# Nanobody mutations at a surface of Terriglobia 8-oxo-dGTP diphosphatase

The binder covered a patch of helix, strand and loop on 8-oxo-dGTP diphosphatase from Terriglobia, where hydrophobic side chains lay among charged ones. It was a nanobody (VHH) of 114 residues. All structures and changes in binding came from computed assessments of predicted interfaces, not from measurement.

Target sequence: MKQVVAALLLKEDKILICQRTENQPHPLKWEFPGGKIEPHEEPVAALARELEEELGIRASIGRKVTTIQHNYGANNAVELHFYLVEEYQGELQNRIFRDIRWATRKELPAFDFLEADVAMVNDIASGRLELPVSR

Starting binder sequence: QVQLVESGGGLVQVGGSLRLSCVVSGSIFDVALVGWYRQAPGKRREMVADILGDGYTTYAGSVKGRFTISRDNAKKTSYLQMNNVKPEDTGVYYCRLKHIFDYWGQGTQVTVSS

Backbone model:
Amino acid sequence: MKQVVAALLLKEDKILICQRTENQPHPLKWEFPGGKIEPHEEPVAALARELEEELGIRASIGRKVTTIQHNYGANNAVELHFYLVEEYQGELQNRIFRDIRWATRKELPAFDFLEADVAMVNDIASGRLELPVSR
Amino acid sequence: QVQLVESGGGLVQVGGSLRLSCVVSGSIFDVALVGWYRQAPGKRREMVADILGDGYTTYAGSVKGRFTISRDNAKKTSYLQMNNVKPEDTGVYYCRLKHIFDYWGQGTQVTVSS
């Protein structure tokens, strides 16, 4: 089972969401920034690396918010570990995504998220999964 | 609850124009994706255009450059401006509101005649 880390990157009442490119699997779907944990890599270190690579920021990785297991079929299962990120250094840059956006929590379900993320996205929007308000 | 009411359908000549409206009751409109779909007899319902709350739009290739979707959040209304219509644009047009749940209108008939 693939091990993936992702960030719930907060700014005030908004969260950063990222759109996959046309040339990726699941093209044009929305996701949270992150990636696979490399061999011998700790999850927090993996997420910090991915955020720098993808967005050019040095993030302070907070607590784990939730873990999601998802089966795409044909032995294609993933376990996603979501971490809170409330602070970072550097200028946010879109280095690899088709688009990145700061979206309010209530508007998240309007976006076409990866299937694995939909339940969590709906819980954030309804308030069932509470996230702090960041500066 | 959330209700969607389409209007503006009717008979239009090939090459002509028609404007559809979708009025939404309910507070979710501002944060939801609004879409227009159509269904010709014996065919599947297909996406025509959609628009996010901030105005970001997506179009089916068959209507790009001819149709324009817009929304007025103050009036909780979406519009589909149909220009240079073709016979293949004939069908029932449905408004869709996507958020946690999907909501659909009853549809409005558009008939393109020569």

Residues were numbered sequentially along each chain, not by an antibody scheme. In the starting model, CDR1 touched target K106, E107 and A110, CDR2 met target R101 and F111, and CDR3 reached target K106, P109 and N122. Each trial was compared with the parent sequence, the best design up to that point.

## Trial 1: L33S and Y56A

Binder L33 in CDR1 rested against target A110, while Y56 in CDR2 grazed target R98 and R101. With L33S and Y56A, the binder was predicted to hold the target far less firmly. No reliable pose emerged, and the pair was discarded. Shrinking two large side chains may have removed supporting surface, but their effects could not be separated.

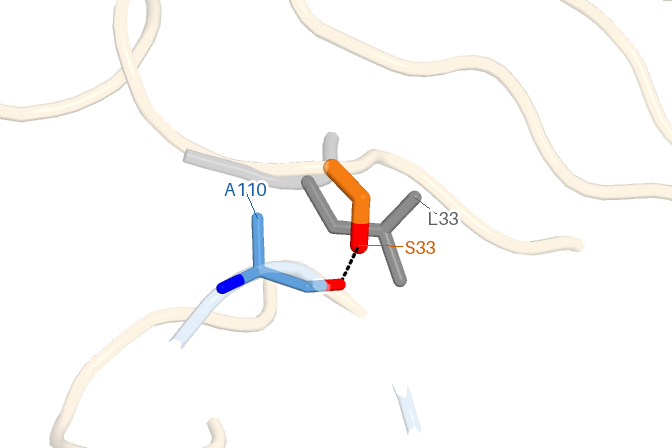
L33S is shown beside target A110, with the old side chain gray, the new one orange and the target blue. The close-ups each come from a single predicted structure, whose polar contacts are dashed; the text counts only contacts that most of the models share.

## Trial 2: K98L

Binder K98 in CDR3 was hydrogen-bonded to the backbone of target P109. The predicted outcome of K98L was a gain in binding, and the variant became the parent sequence.

L98 lay against target D112, and the binder shifted. Binder M47 met target L28, Y56 gained a hydrogen bond to target D99, and D50 approached the similarly charged target D112. Binder V31 left target K106 and E107, and H99 lost its bond to the target K106 backbone. The new contacts apparently outweighed these losses and the possible repulsion.

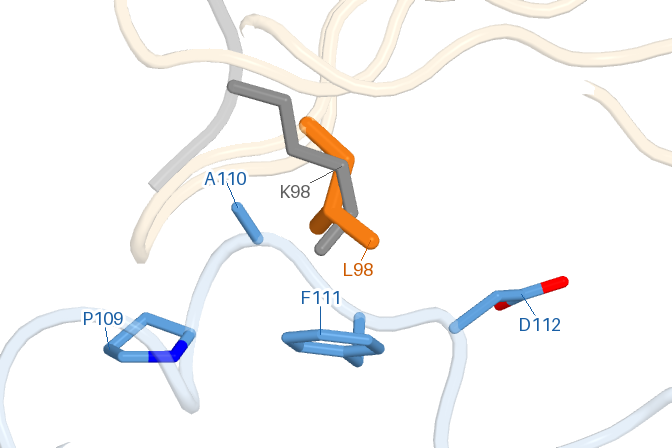
K98L is shown with target P109, A110, F111 and D112.

## Trial 3: L52V

Binder L52 in CDR2 sat against target F111. The modelled binding of the L52V variant was much weaker than that of the parent sequence. The binder could not be placed with confidence, and leucine was retained. Valine, one carbon shorter and branched nearer the backbone, probably fitted the aromatic side chain poorly.

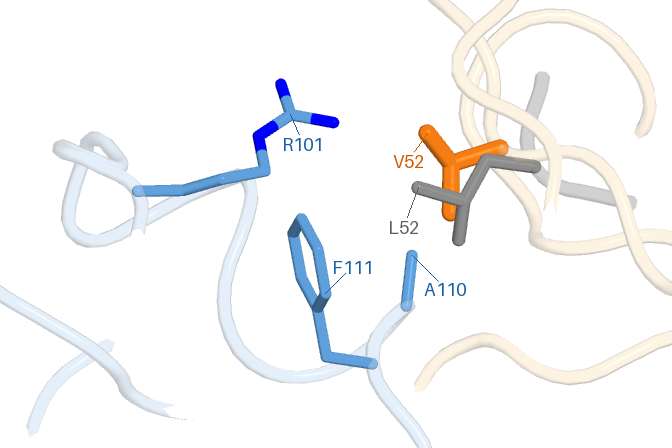
L52V is shown with target R101, A110 and F111.

## Trial 4: L33M and T58A

Binder L33 now only brushed target A110 and D112, whereas T58 in CDR2 hydrogen-bonded to target Q19 and leaned on target L28. With L33M and T58A, the binder was expected to hold the target much less firmly. Its placement was uncertain, and neither mutation was kept. Alanine lacks threonine's hydrogen-bonding hydroxyl, a plausible cause that this pair could not isolate.

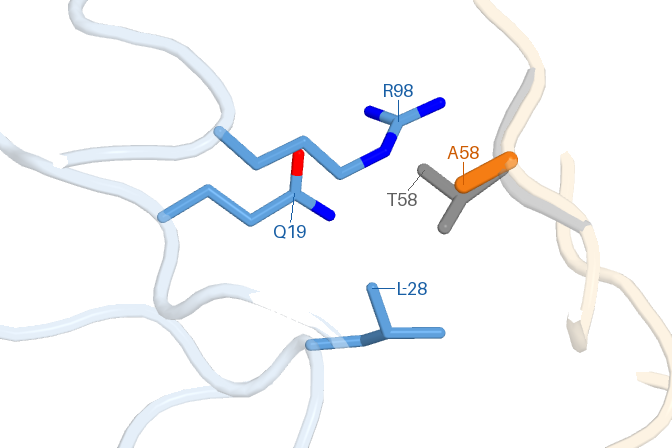
T58A is overlaid on the parent pose with target Q19, L28 and R98.

## Trial 5: L33R

Binder L33, in marginal contact with target A110 and D112, was changed alone to arginine. The computed outcome was a large loss of binding. No dependable complex was obtained, and leucine stayed. Although the acidic target D112 was nearby, a long, charged side chain may have been hard to accommodate here.

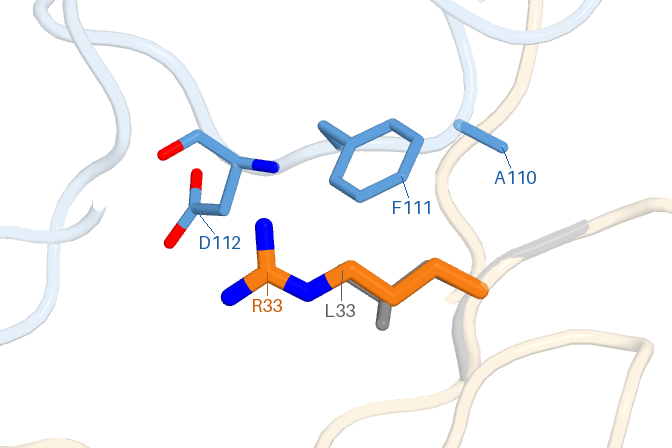
L33R is overlaid on the parent pose with target A110, F111 and D112.

## Trial 6: L98K and I100P

In CDR3, binder L98 contacted target D112 and I100 contacted target P109. The variant carrying L98K and I100P had far weaker predicted binding than the parent sequence. It lacked a credible pose and was dropped. Restoring lysine undid the earlier gain, but the starting binder had formed an interface with that lysine. Proline therefore probably did further harm, perhaps by constraining the loop.

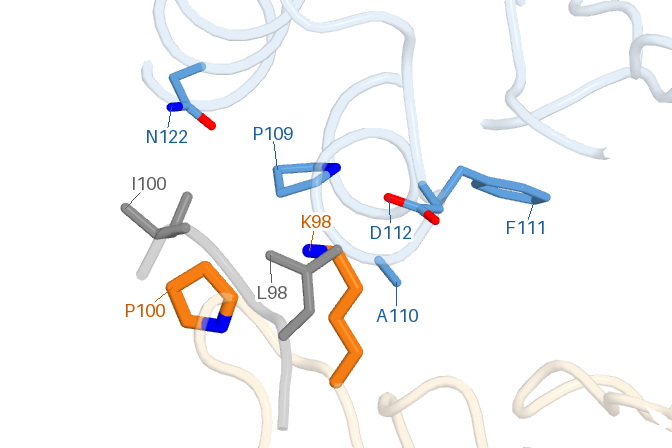
L98K and I100P are shown with target P109 to D112 and N122.

## Trial 7: Y59V

Binder Y59 in CDR2 made only glancing contact with target L28. With Y59V, the binder held the target more firmly in the model, and the mutation was carried forward alongside K98L. V59 touched target R98 only lightly, so the contacts did not explain the gain. Valine favors strand conformations and might have steadied the segment carrying binder T58.

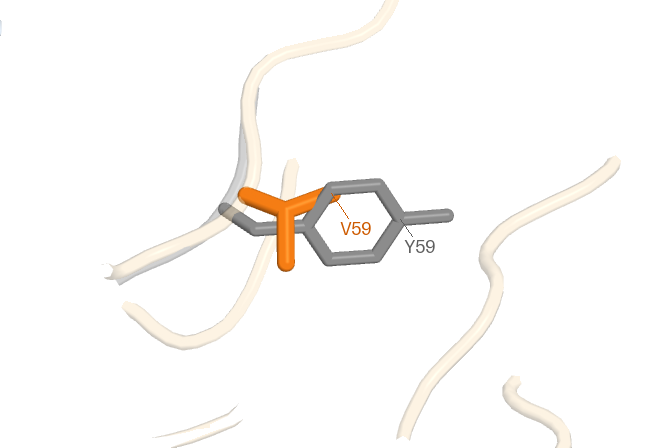
Y59V is shown with no target residue near enough to be drawn.

## Trial 8: T58S and L98Y

Binder T58 engaged target Q19 and L28, and L98 rested on target D112. The predicted outcome of T58S with L98Y was a steep loss of binding. The pose was unresolved, and the parent sequence was unchanged. Serine kept the hydroxyl but lost a methyl group, while tyrosine added bulk, so lost packing, crowding or both could have been responsible.

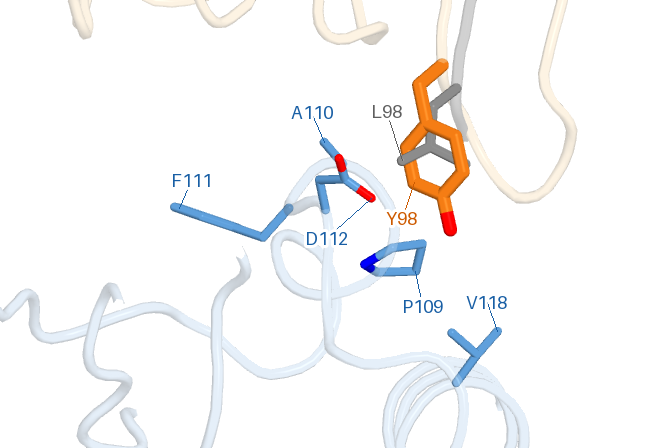
L98Y is shown with target P109 to D112 and V118.

## Trial 9: I100F

Binder I100 lay against target P109. Computed binding of the I100F variant was far weaker than that of the parent sequence. The binder moved, F100 found no stable partner, T58 lost target Q19 and L28, and D50 drew away from target D112. The larger ring seemed not to fit this version of CDR3, and the variant was set aside.

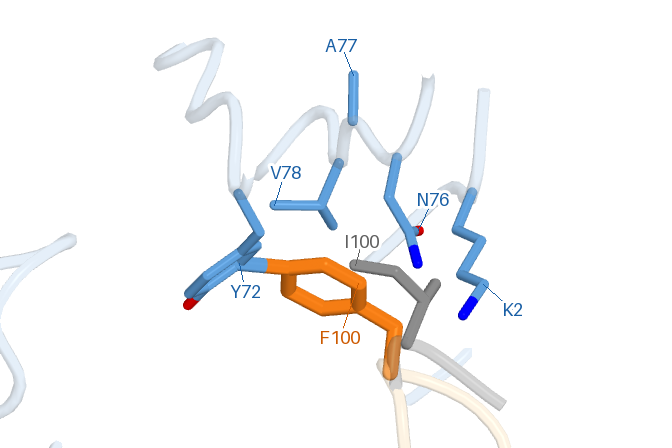
I100F is shown with target K2, Y72, N76, A77 and V78, with the parent binder overlaid on the new pose.

## Trial 10: L52V

Binder L52 still contacted target F111 when L52V was repeated, now in the presence of V59. With this mutation, the binder was again predicted to hold the target far less firmly. No trustworthy pose was found, and leucine remained. The same result in two backgrounds suggested a local requirement for side-chain shape.

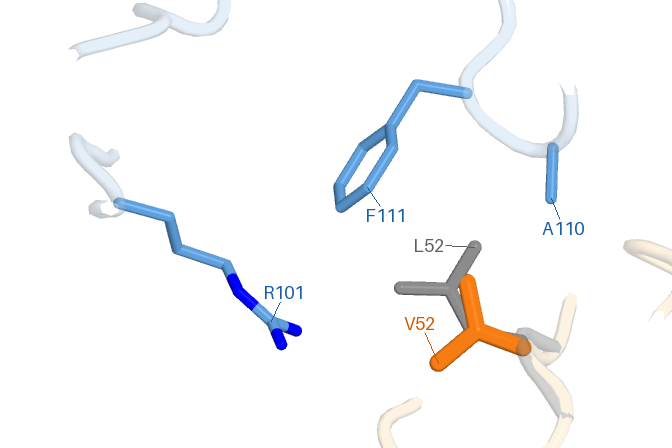
L52V is overlaid on the parent pose with target R101, A110 and F111.

## Trial 11: T58V

Binder T58 supplied a hydrogen bond to target Q19 and packing against target L28. The modelled outcome of T58V was a large loss of binding. The variant could not be positioned reliably and was rejected. Valine has nearly the shape of threonine but a methyl in place of the hydroxyl, which implied that the polar group mattered.

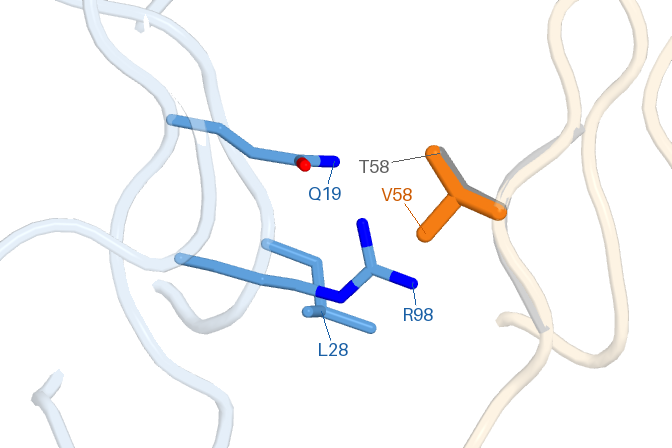
T58V is overlaid on the parent pose with target Q19, L28 and R98.

## Trial 12: L52F

Binder L52, the partner of target F111, was replaced with phenylalanine. Predicted binding of this variant fell far below that of the parent sequence, and it was not kept. F52 still met target F111, but binder T58 lost target Q19 and L28, and D50 moved away from target D112. Accommodating the ring may have displaced the rest of CDR2.

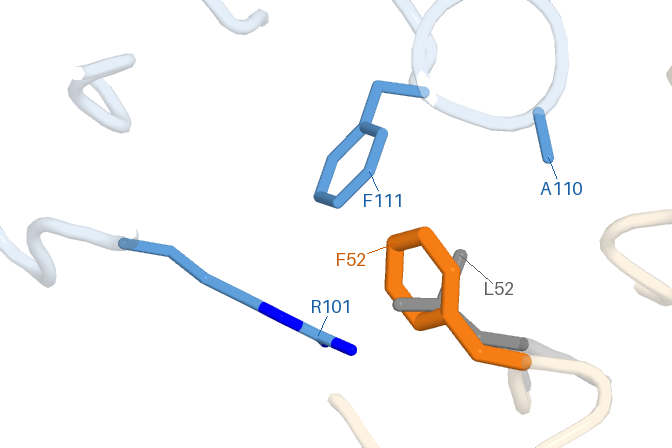
L52F is shown with target R101, A110 and F111.

## Trial 13: L52I

The same binder leucine, against target F111, was exchanged for its isomer. With L52I, the binder was predicted to hold the target less firmly, a milder loss than with valine or phenylalanine. I52 preserved the contact, and binder L33 settled onto target A110, so no lost contact explained the result. Branching next to the backbone probably gave a poorer fit at equal volume, and leucine was retained.

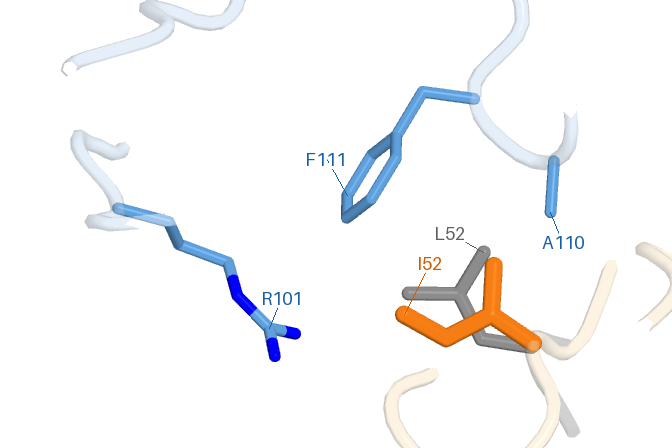
L52I is shown with target R101, A110 and F111.

## Trial 14: F101K

Binder F101 in CDR3 had no persistent contact with the target. The computed outcome of F101K was no real change in binding, and the parent sequence stood. K101 likewise had no regular partner, although binder Y56 gained a hydrogen bond to target R98. Lying outside the direct interface probably allowed this position to accept very different chemistry.

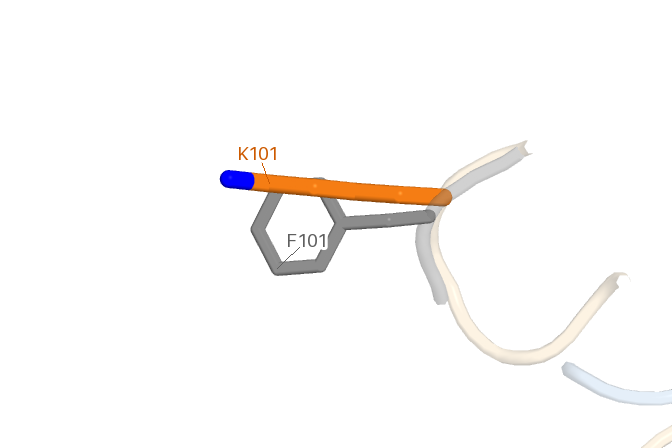
F101K is shown with no target residue within drawing range.

## Trial 15: T58A

Binder T58, which spanned target Q19 and L28, was changed to alanine alone. The variant's predicted binding was much weaker than that of the parent sequence. No convincing pose remained, and threonine stayed. Removing both hydroxyl and methyl presumably cost both interactions, and could have sufficed to cause the loss in trial 4.

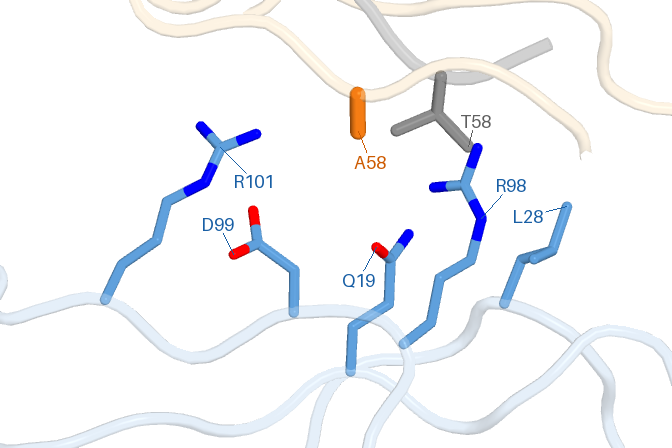
T58A is shown with target Q19, L28, R98, D99 and R101.

## Trial 16: I100F and F101K

Binder I100 rested on target P109, while its neighbor F101 made no lasting target contact. With I100F and F101K together, the binder was predicted to hold the target more firmly, and both entered the parent sequence.

F100 packed against target P109, N122 and A125, and its backbone hydrogen-bonded to N122 and to the backbone of P109. Binder Y56 gained a hydrogen bond to target R98, while H99 lost contact with target A110. Alone, I100F had been strongly unfavorable and F101K neutral, so the gain belonged to the combination. Replacing the adjacent ring with a flexible lysine may have let the loop seat F100.

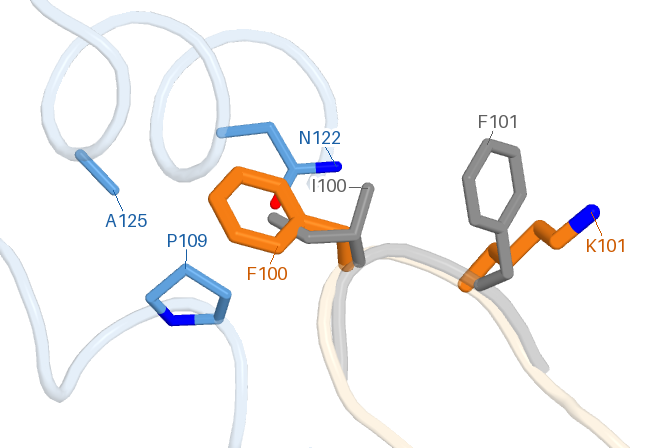
I100F and F101K are shown with target P109, N122 and A125.

## Trial 17: L52P and D54S

In CDR2, binder L52 contacted target F111 and D54 formed a salt bridge with target R101. The predicted outcome of L52P with D54S was a large loss of binding. The complex could not be modelled confidently, and both were discarded. Proline may have distorted the backbone, and serine could not preserve the charge pair, but their contributions were not separated.

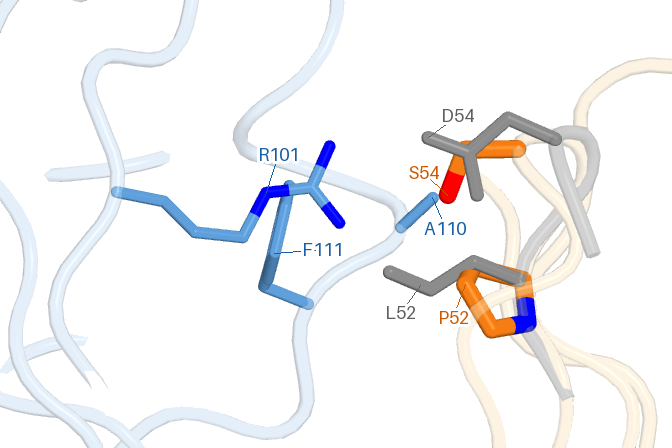
L52P and D54S are overlaid on the parent pose with target R101, A110 and F111.

## The final design and the target's preferences

The best design came from trial 16 and carried Y59V, K98L, I100F and F101K. Its predicted binding was far stronger than that of the starting binder, and its interface was modelled with confidence.

Final binder sequence: QVQLVESGGGLVQVGGSLRLSCVVSGSIFDVALVGWYRQAPGKRREMVADILGDGYTTVAGSVKGRFTISRDNAKKTSYLQMNNVKPEDTGVYYCRLLHFKDYWGQGTQVTVSS

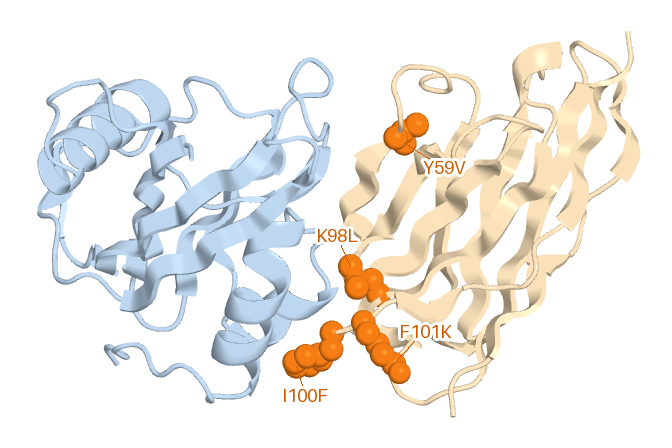
The final complex is shown with the target pale blue, the binder pale orange and the side chains that differ from the start as orange spheres.

In CDR2, the predictions favored leucine at binder position 52 against target F111, and threonine at 58, offering a hydroxyl to target Q19 and packing to target L28. Binder D54 paired with target R101, and Y56 hydrogen-bonded to target R98 and D99, though neither was mutated alone. Valine was preferred to tyrosine at 59 for reasons that remained unclear.

In CDR3, they favored leucine over lysine at binder position 98 beside target D112, which also formed a salt bridge with binder R96. Phenylalanine at 100 suited target P109, N122 and A125, but only when lysine had replaced the neighboring binder F101.

The predictions argued against arginine at binder position 33, against shorter, bulkier or differently branched residues at 52, and against losing the hydroxyl at 58. Proline at 52 or 100 also appeared unfavorable, although each was tried only alongside another mutation.